# Side-chain swaps in a minibinder against a bacterial SnoaL-like domain-containing protein

The target is a bacterial SnoaL-like domain-containing protein.

Target sequence: MTTDEMSAITRLHAELEQNGEYEPLIATLVDEPIFEFHPPGGQLRGGDTLRRFYTRFLREFMPLVEETILIGEWATPDACVHEYQLRLRIDGQLENHQLMGSIYGSEDRIGGERLYGGERLMDLMLGEFKSELVPIEGRTQWAIE

Starting binder sequence: MESKAEKAKRIFRKLGIYILARILAKRGDWELLEEVGKKFGVSEKVVSLFRRFVIEGNLSYSESLKAFKELLKEND

Here is the predicted structure of the unmutated complex.
Amino acid sequence: MTTDEMSAITRLHAELEQNGEYEPLIATLVDEPIFEFHPPGGQLRGGDTLRRFYTRFLREFMPLVEETILIGEWATPDACVHEYQLRLRIDGQLENHQLMGSIYGSEDRIGGERLYGGERLMDLMLGEFKSELVPIEGRTQWAIE
Amino acid sequence: MESKAEKAKRIFRKLGIYILARILAKRGDWELLEEVGKKFGVSEKVVSLFRRFVIEGNLSYSESLKAFKELLKEND
């Protein structure tokens, strides 16, 4: 992908999440994606796992999000970093959170993401899938080439 | 009426839609491609271009670019 294409698919992926468009959202991913969460420092791996994750994510997490503000975007042909401010409404109370996501491409689709934020935000995003996290494999596996 | 920044956002959104449409067309996922078209206001003309190129056995770069140029001509 070009830098502009990498930015464009990342922005569309985020819009599909916000609109709850499950099948188009899954179509932006490779067959065996890898998503990484920090904290706690673990991975969700594979198409079956990410399909179940996104089913729950769109049903349980995205309805909590009152506002998403894209603060920063940095892109190369290989990856796109998005910095967000998230405003959540939980039991009538507003919560402000920050999220940094590194989204990396694989051919014409998204190969995976690395997400960084506060522990409460990661717990809310993961829900029951926190127990499905596996250890991060090999540091060279994450090098951008 | 549209600012320079707003125009750039609209163009990038269309580029994202084009990438997704190309992925779906290569998979032969015509039902989902039509749903995406309806959701994002993509005309039957553009959807038909993607479908035709894949039915003919290959969605080449130049054919994909032709479909993207037609998408850029459309209003949101």

All structures and binding outcomes described here are predicted by computation rather than measured in a laboratory.

## F12Y + R22V + L32F

The candidate F12Y + R22V + L32F ranks far worse than the starting design. In the starting binder, F12 on helix 1 lies against target D4, R22 grazes target D108, and L32 on helix 2 rests on target E23 and P24. The candidate has no reliably predicted binding position. The added hydroxyl at 12 or the larger ring at 32 may fit poorly, but neither can be separated from the loss of arginine. The starting design remains the running best.

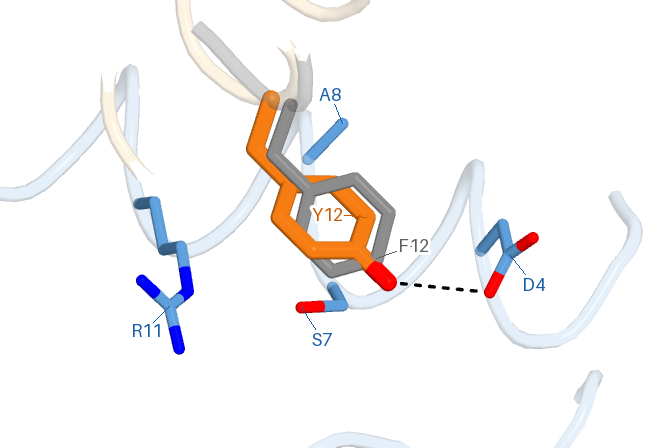
Close-up of F12Y with target D4, S7, A8 and R11, showing the old side chain in gray, the new one in orange and target residues in blue. These views use one predicted model apiece and draw its polar contacts as dashes; only those that persist from model to model count as bonds in the text.

## R13A + L24A + F40L

R13A + L24A + F40L comes out far behind in the prediction and is dropped. Before the swaps, binder R13 forms a salt bridge with target E15, binder F40 covers target L12 and L16, and binder L24 brushes target A27. All three side chains shrink, and the complex becomes uncertain. Removing a charge pair together with hydrophobic surface plausibly leaves too little to hold the binder in place.

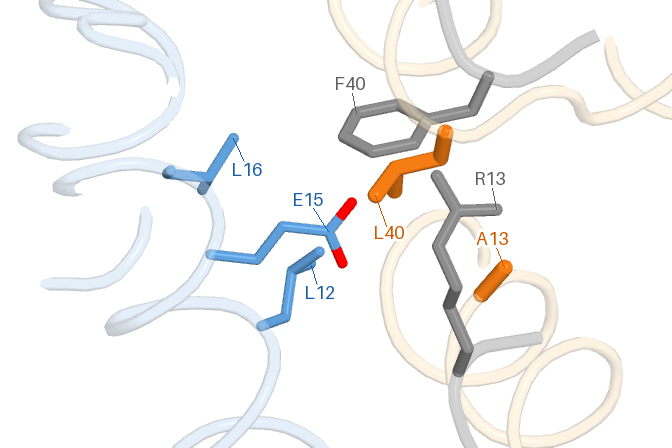
F40L + R13A with target L12, E15 and L16, the candidate overlaid on the earlier design's pose.

## R13E + I19F

With R13E + I19F, the binder ranks far worse, so neither swap is kept. R13E puts an acid where the binder paired with target E15, which would be expected to turn attraction into repulsion. I19F introduces a ring where isoleucine fitted against target E5 and I9. No dependable arrangement emerges to show which matters more.

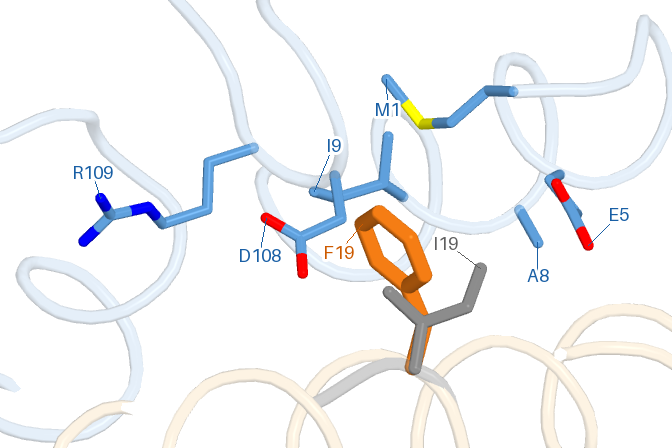
I19F with nearby target residues, including E5, A8 and I9.

## R13A + L32M

R13A + L32M ranks worse than the running best and is set aside. Alanine cannot form the salt bridge to target E15, while methionine offers target E23 and P24 a more flexible hydrophobic partner than leucine. The new contacts cannot be assigned with confidence. The missing arginine is a reasonable suspect, although L32M may contribute.

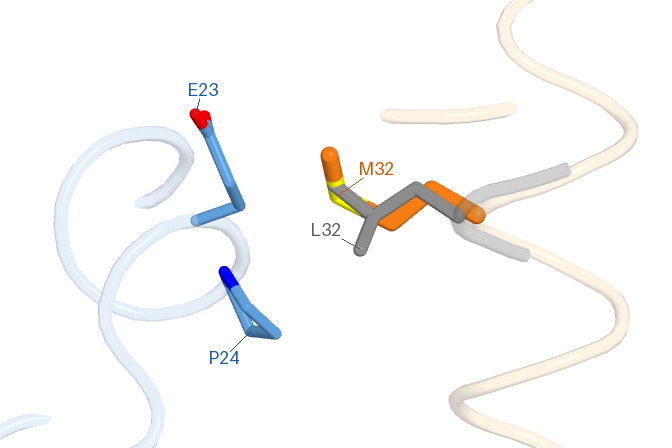
L32M beside target E23 and P24.

## F40R + Y61R

F40R + Y61R comes out ahead in the prediction and becomes the running best. Binder position 40, on helix 2, trades hydrophobic contact with target L12 and L16 for salt bridges to target E15 and E21. Binder I23 also gains contact with target A27. Position 61, on binder helix 4, has no consistent partner before or after. Arginine's long, positively charged side chain suits the two acids bordering the leucines, making F40R the likelier cause, though it is not tested alone.

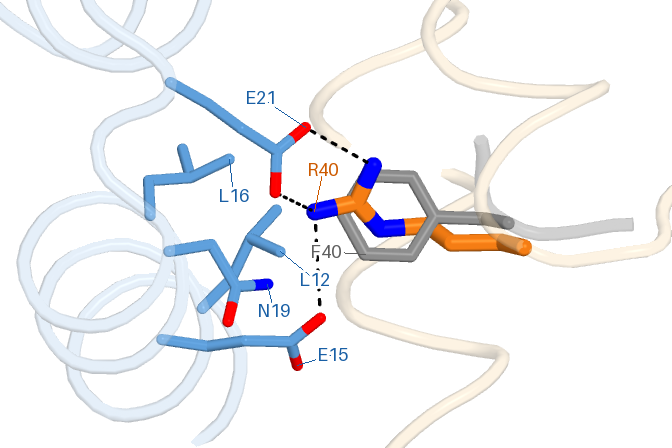
F40R among target L12, E15, L16, N19 and E21.

## R13S + R40F

The pair R13S + R40F ranks far worse, and both arginines stay. Binder S13 makes no lasting target contact, and the restored F40 meets target L16 in place of bridging to E15 and E21. Binder I23 also loses target A27. Target E15 is thus stripped of both arginine partners, which suggests that charge pairing here is worth more than covering the leucine.

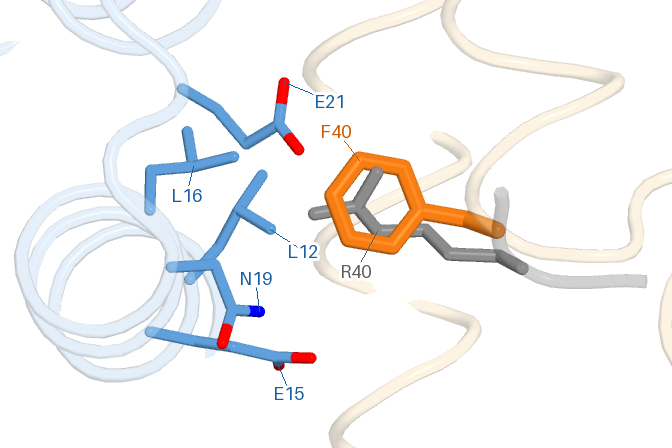
R40F among target L12, E15, L16, N19 and E21.

## L15D + I19V + L24I

L15D + I19V + L24I falls far behind the running best and is discarded. Binder L15 originally sits against target D4, E5 and A8, so aspartate would bring negative charge beside two acids. I19V shortens the side chain facing target E5 and I9, and L24I reshapes a marginal contact with target A27. Repulsion at 15 is a plausible cause, but the modelled placement is too uncertain to confirm it.

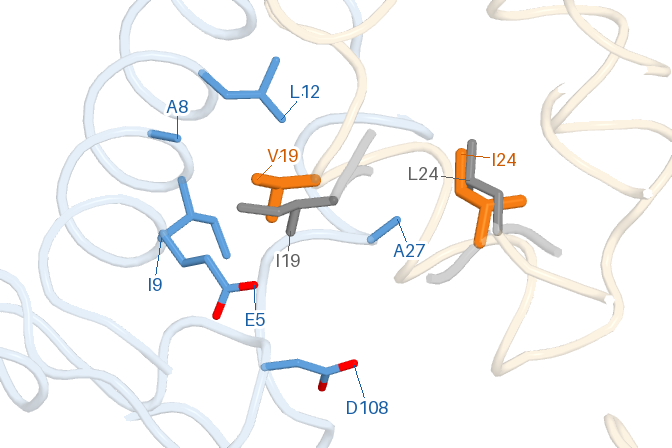
I19V + L24I with target residues including E5, I9 and A27.

## F12T + I19L

F12T + I19L ranks better, and both swaps are carried forward. In the preceding running best, binder F12 spreads across target D4, S7, A8 and R11, whereas T12 touches only A8. Binder L19 keeps the contact with target E5 but gives up I9. The reduced contact does not itself explain the gain. A small polar residue may suit this largely polar stretch of target helix better than a ring does, or leucine may favor the binder's own helix.

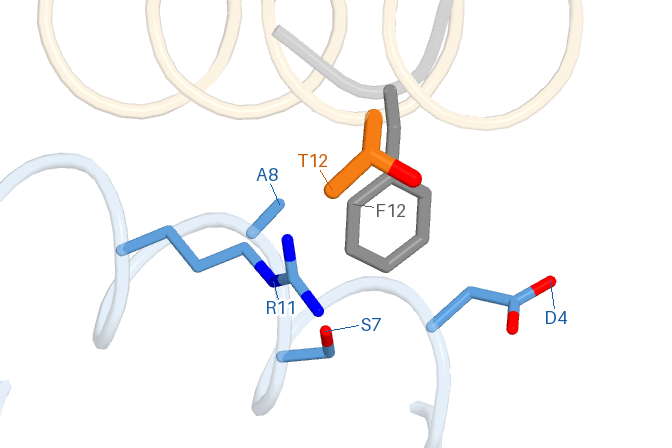
F12T facing target D4, S7, A8 and R11.

## L15R + L19F

The prediction puts L15R + L19F far behind, leaving both leucines in place. Binder R15 still lies against target D4, E5 and A8 but forms no salt bridge, and binder F19 still meets target E5. Farther away, binder K39 loses its salt bridge to target E21. The bulkier side chains may shift how the binder sits. Nearby acids evidently do not guarantee that an arginine finds a charge partner.

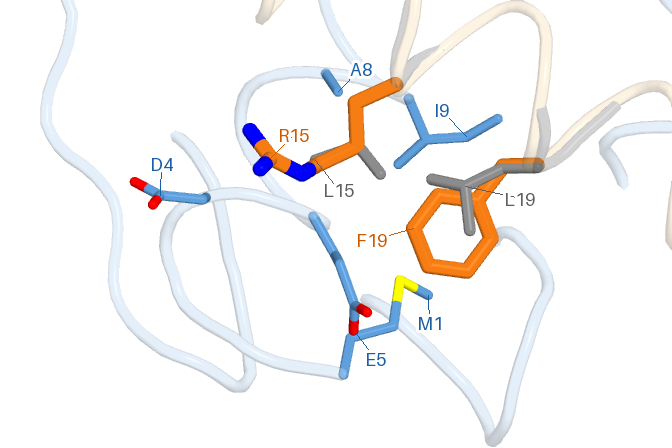
L15R + L19F with target M1, D4, E5, A8 and I9.

## R13W + L24V + K39E

R13W + L24V + K39E ranks far worse and is not retained. The swaps remove the binder's positive charges at 13 and 39, which paired with target E15 and E21 respectively, and trim the side chain skimming target A27. The binder can no longer be placed with confidence. Lost attraction, perhaps with repulsion between binder E39 and target E21, is a likely explanation.

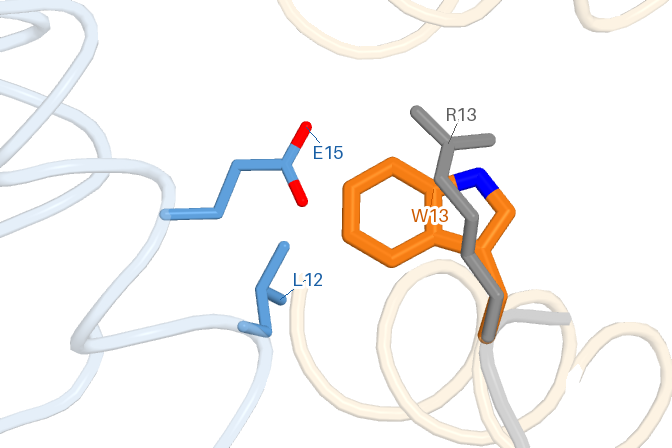
R13W near target L12 and E15.

## R13K + L24S + L32P

R13K + L24S + L32P comes out far behind, so the running best is unchanged. Binder K13 keeps the positive charge but only just reaches target E15, and binder S24 loses the faint contact with target A27. Binder P32 meets target P24 and A27, where leucine met E23 and P24.

Other contacts shift too. Binder L20 leaves target L12, and binder K39 exchanges its salt bridge with target E21 for a hydrogen bond to the backbone of target N19. Binder E35 settles against target P24, while binder R27 approaches the similarly charged target R109. Proline may distort helix 2, and lysine may lack arginine's reach, but their effects are not separated.

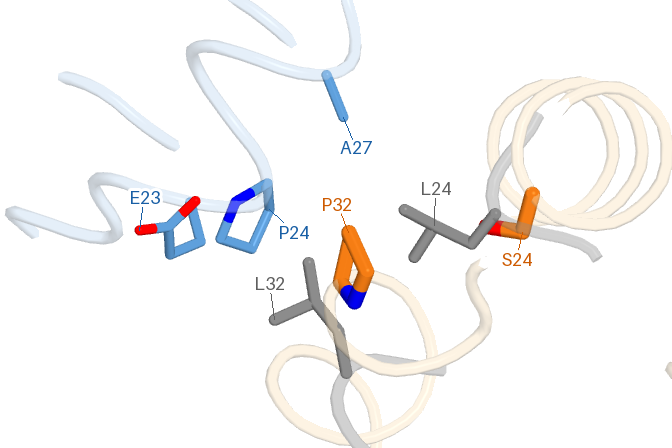
L32P + L24S with target E23, P24 and A27.

## G16F + K39M + R40I

The candidate G16F + K39M + R40I ranks far worse and is dropped. Hydrophobic side chains cannot reproduce the salt bridges from binder K39 to target E21 or from binder R40 to target E15 and E21. Binder G16 lightly contacts target A8 and L12, where there may be no room for a ring. Either crowding or lost charge could explain why no trustworthy complex is predicted.

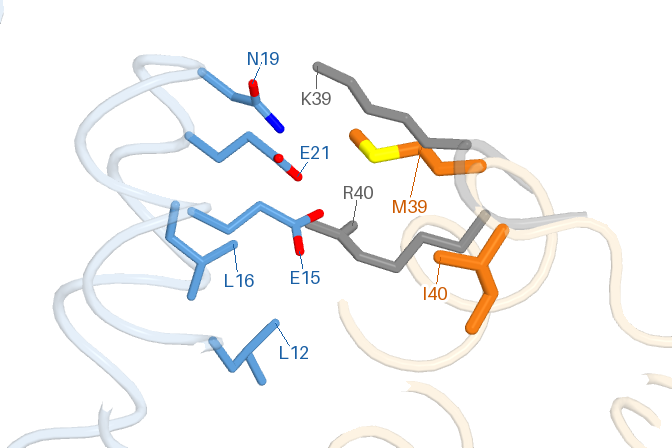
R40I + K39M with target residues including E15 and E21, the candidate overlaid on the earlier design's pose.

## A21F + D29E + L33M

A21F + D29E + L33M ranks better and becomes the running best. None of these binder positions steadily touches the target before or after, and binder K39 loses its salt bridge to target E21. The contacts do not explain the gain, though they suggest that this particular bridge is dispensable.

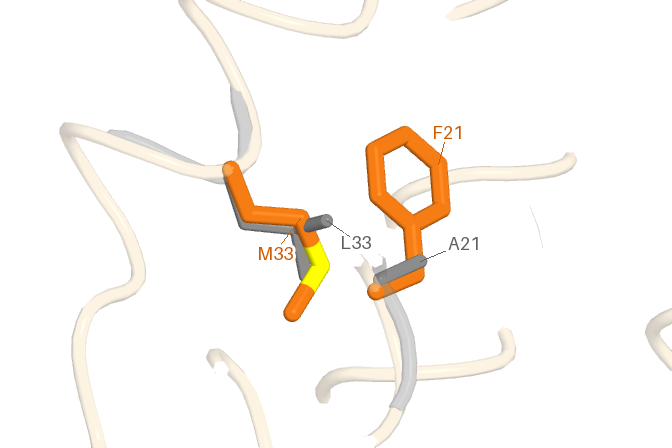
A21F + L33M, with no target residue close enough to be drawn.

## I11E + W30K + R51Y

With I11E + W30K + R51Y, the binder comes out ahead, and all three swaps are kept. Neither the old nor the new side chains engage the target consistently. However, binder R61, introduced earlier, now forms a salt bridge with target E5. The swaps may help indirectly by adjusting how helix 4 is presented, although no single one can be credited.

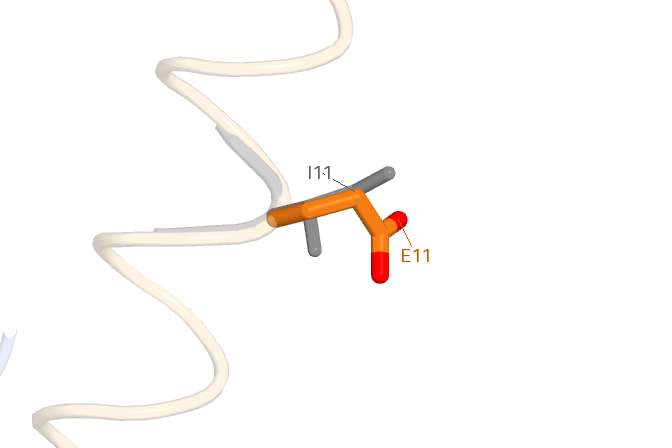
I11E, with no target residue near enough to be shown.

## K14Q + S62E

K14Q + S62E ranks about level with the running best and is not adopted. Both binder positions lack stable target contacts in either form, consistent with their changes in charge making little difference.

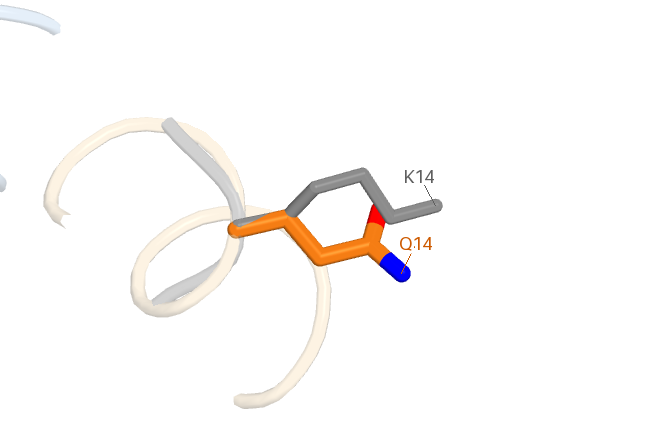
K14Q, with no target residue within drawing range.

## L20M + R27Y

L20M + R27Y lands far behind in the prediction, and neither swap is carried forward. Binder M20 keeps leucine's contact with target L12 and adds target P24. Binder Y27 lies against target R109 and hydrogen-bonds to it, replacing a close approach of two positive charges. These changes look favorable and do not account for the loss, a reminder that added contacts need not improve predicted binding.

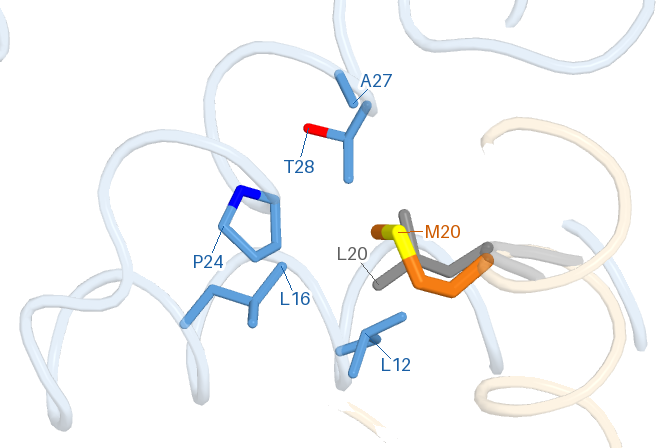
L20M with target L12, L16, P24, A27 and T28.

## L19A + I23Y + R40G

L19A + I23Y + R40G ranks far worse, and the running best stands. L19A shortens the side chain against target E5, and I23Y puts a large ring where isoleucine met target A27 and R109. R40G removes the salt bridges to target E15 and E21 and may loosen binder helix 2. Any of these could contribute, and the candidate's binding position is unresolved.

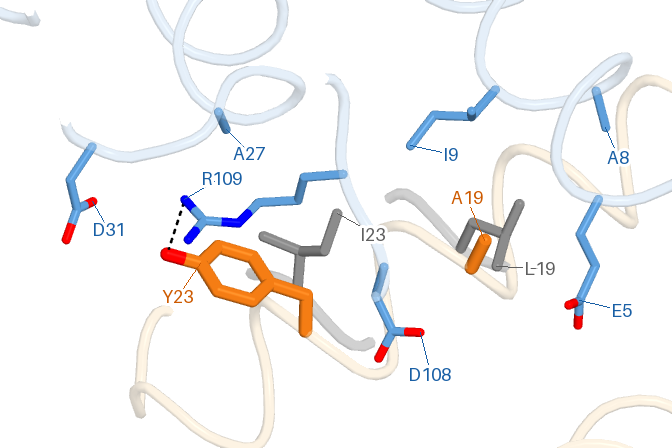
I23Y + L19A with target residues including E5, A27 and R109.

## The overall best design

The best design carries F40R + Y61R, F12T + I19L, A21F + D29E + L33M and I11E + W30K + R51Y. It ranks far better than the starting design, and its interface is predicted with confidence.

Final binder sequence: MESKAEKAKRETRKLGIYLLFRILAKRGEKELMEEVGKKRGVSEKVVSLFYRFVIEGNLSRSESLKAFKELLKEND

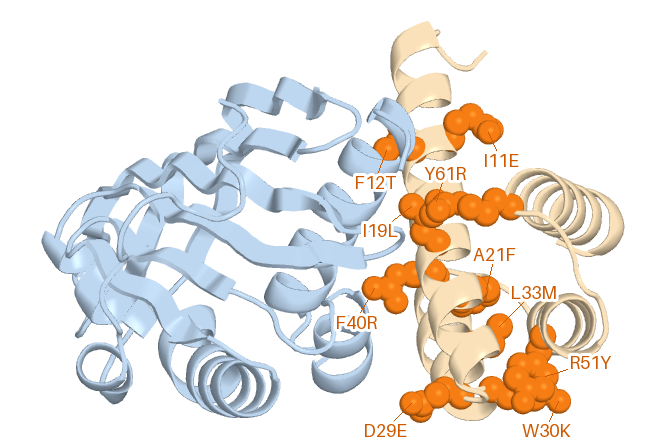
The whole final complex, with the target in pale blue, the binder in pale orange and side chains that differ from the start as orange spheres.

## What this target wants from a binder

The predictions favor arginines that reach the target's acids: binder R13 to target E15, binder R40 to target E15 and E21, and binder R61 to target E5. Every candidate that replaces R13 falls behind, even with lysine, although each carries other swaps too.

Alongside these charge pairs, the predictions favor medium-sized aliphatic side chains. On helix 1, binder L15 meets target D4, E5 and A8, binder L19 meets target E5, binder L20 meets target L12, and binder I23 meets target A27 and R109. On helix 2, binder L32 and V36 rest on target P24, while binder K39 lies against target E21. Small residues, binder T12 and G16, appear to suit the surface around target A8.

The predictions disfavor candidates that place acids at binder positions 13, 15 or 39, arginine at 15, aromatic rings at 16, 19, 23 or 32, or proline in helix 2, as well as those that remove R40 or combine L20M + R27Y. Because the swaps are always made in groups, these preferences for individual positions remain inferences.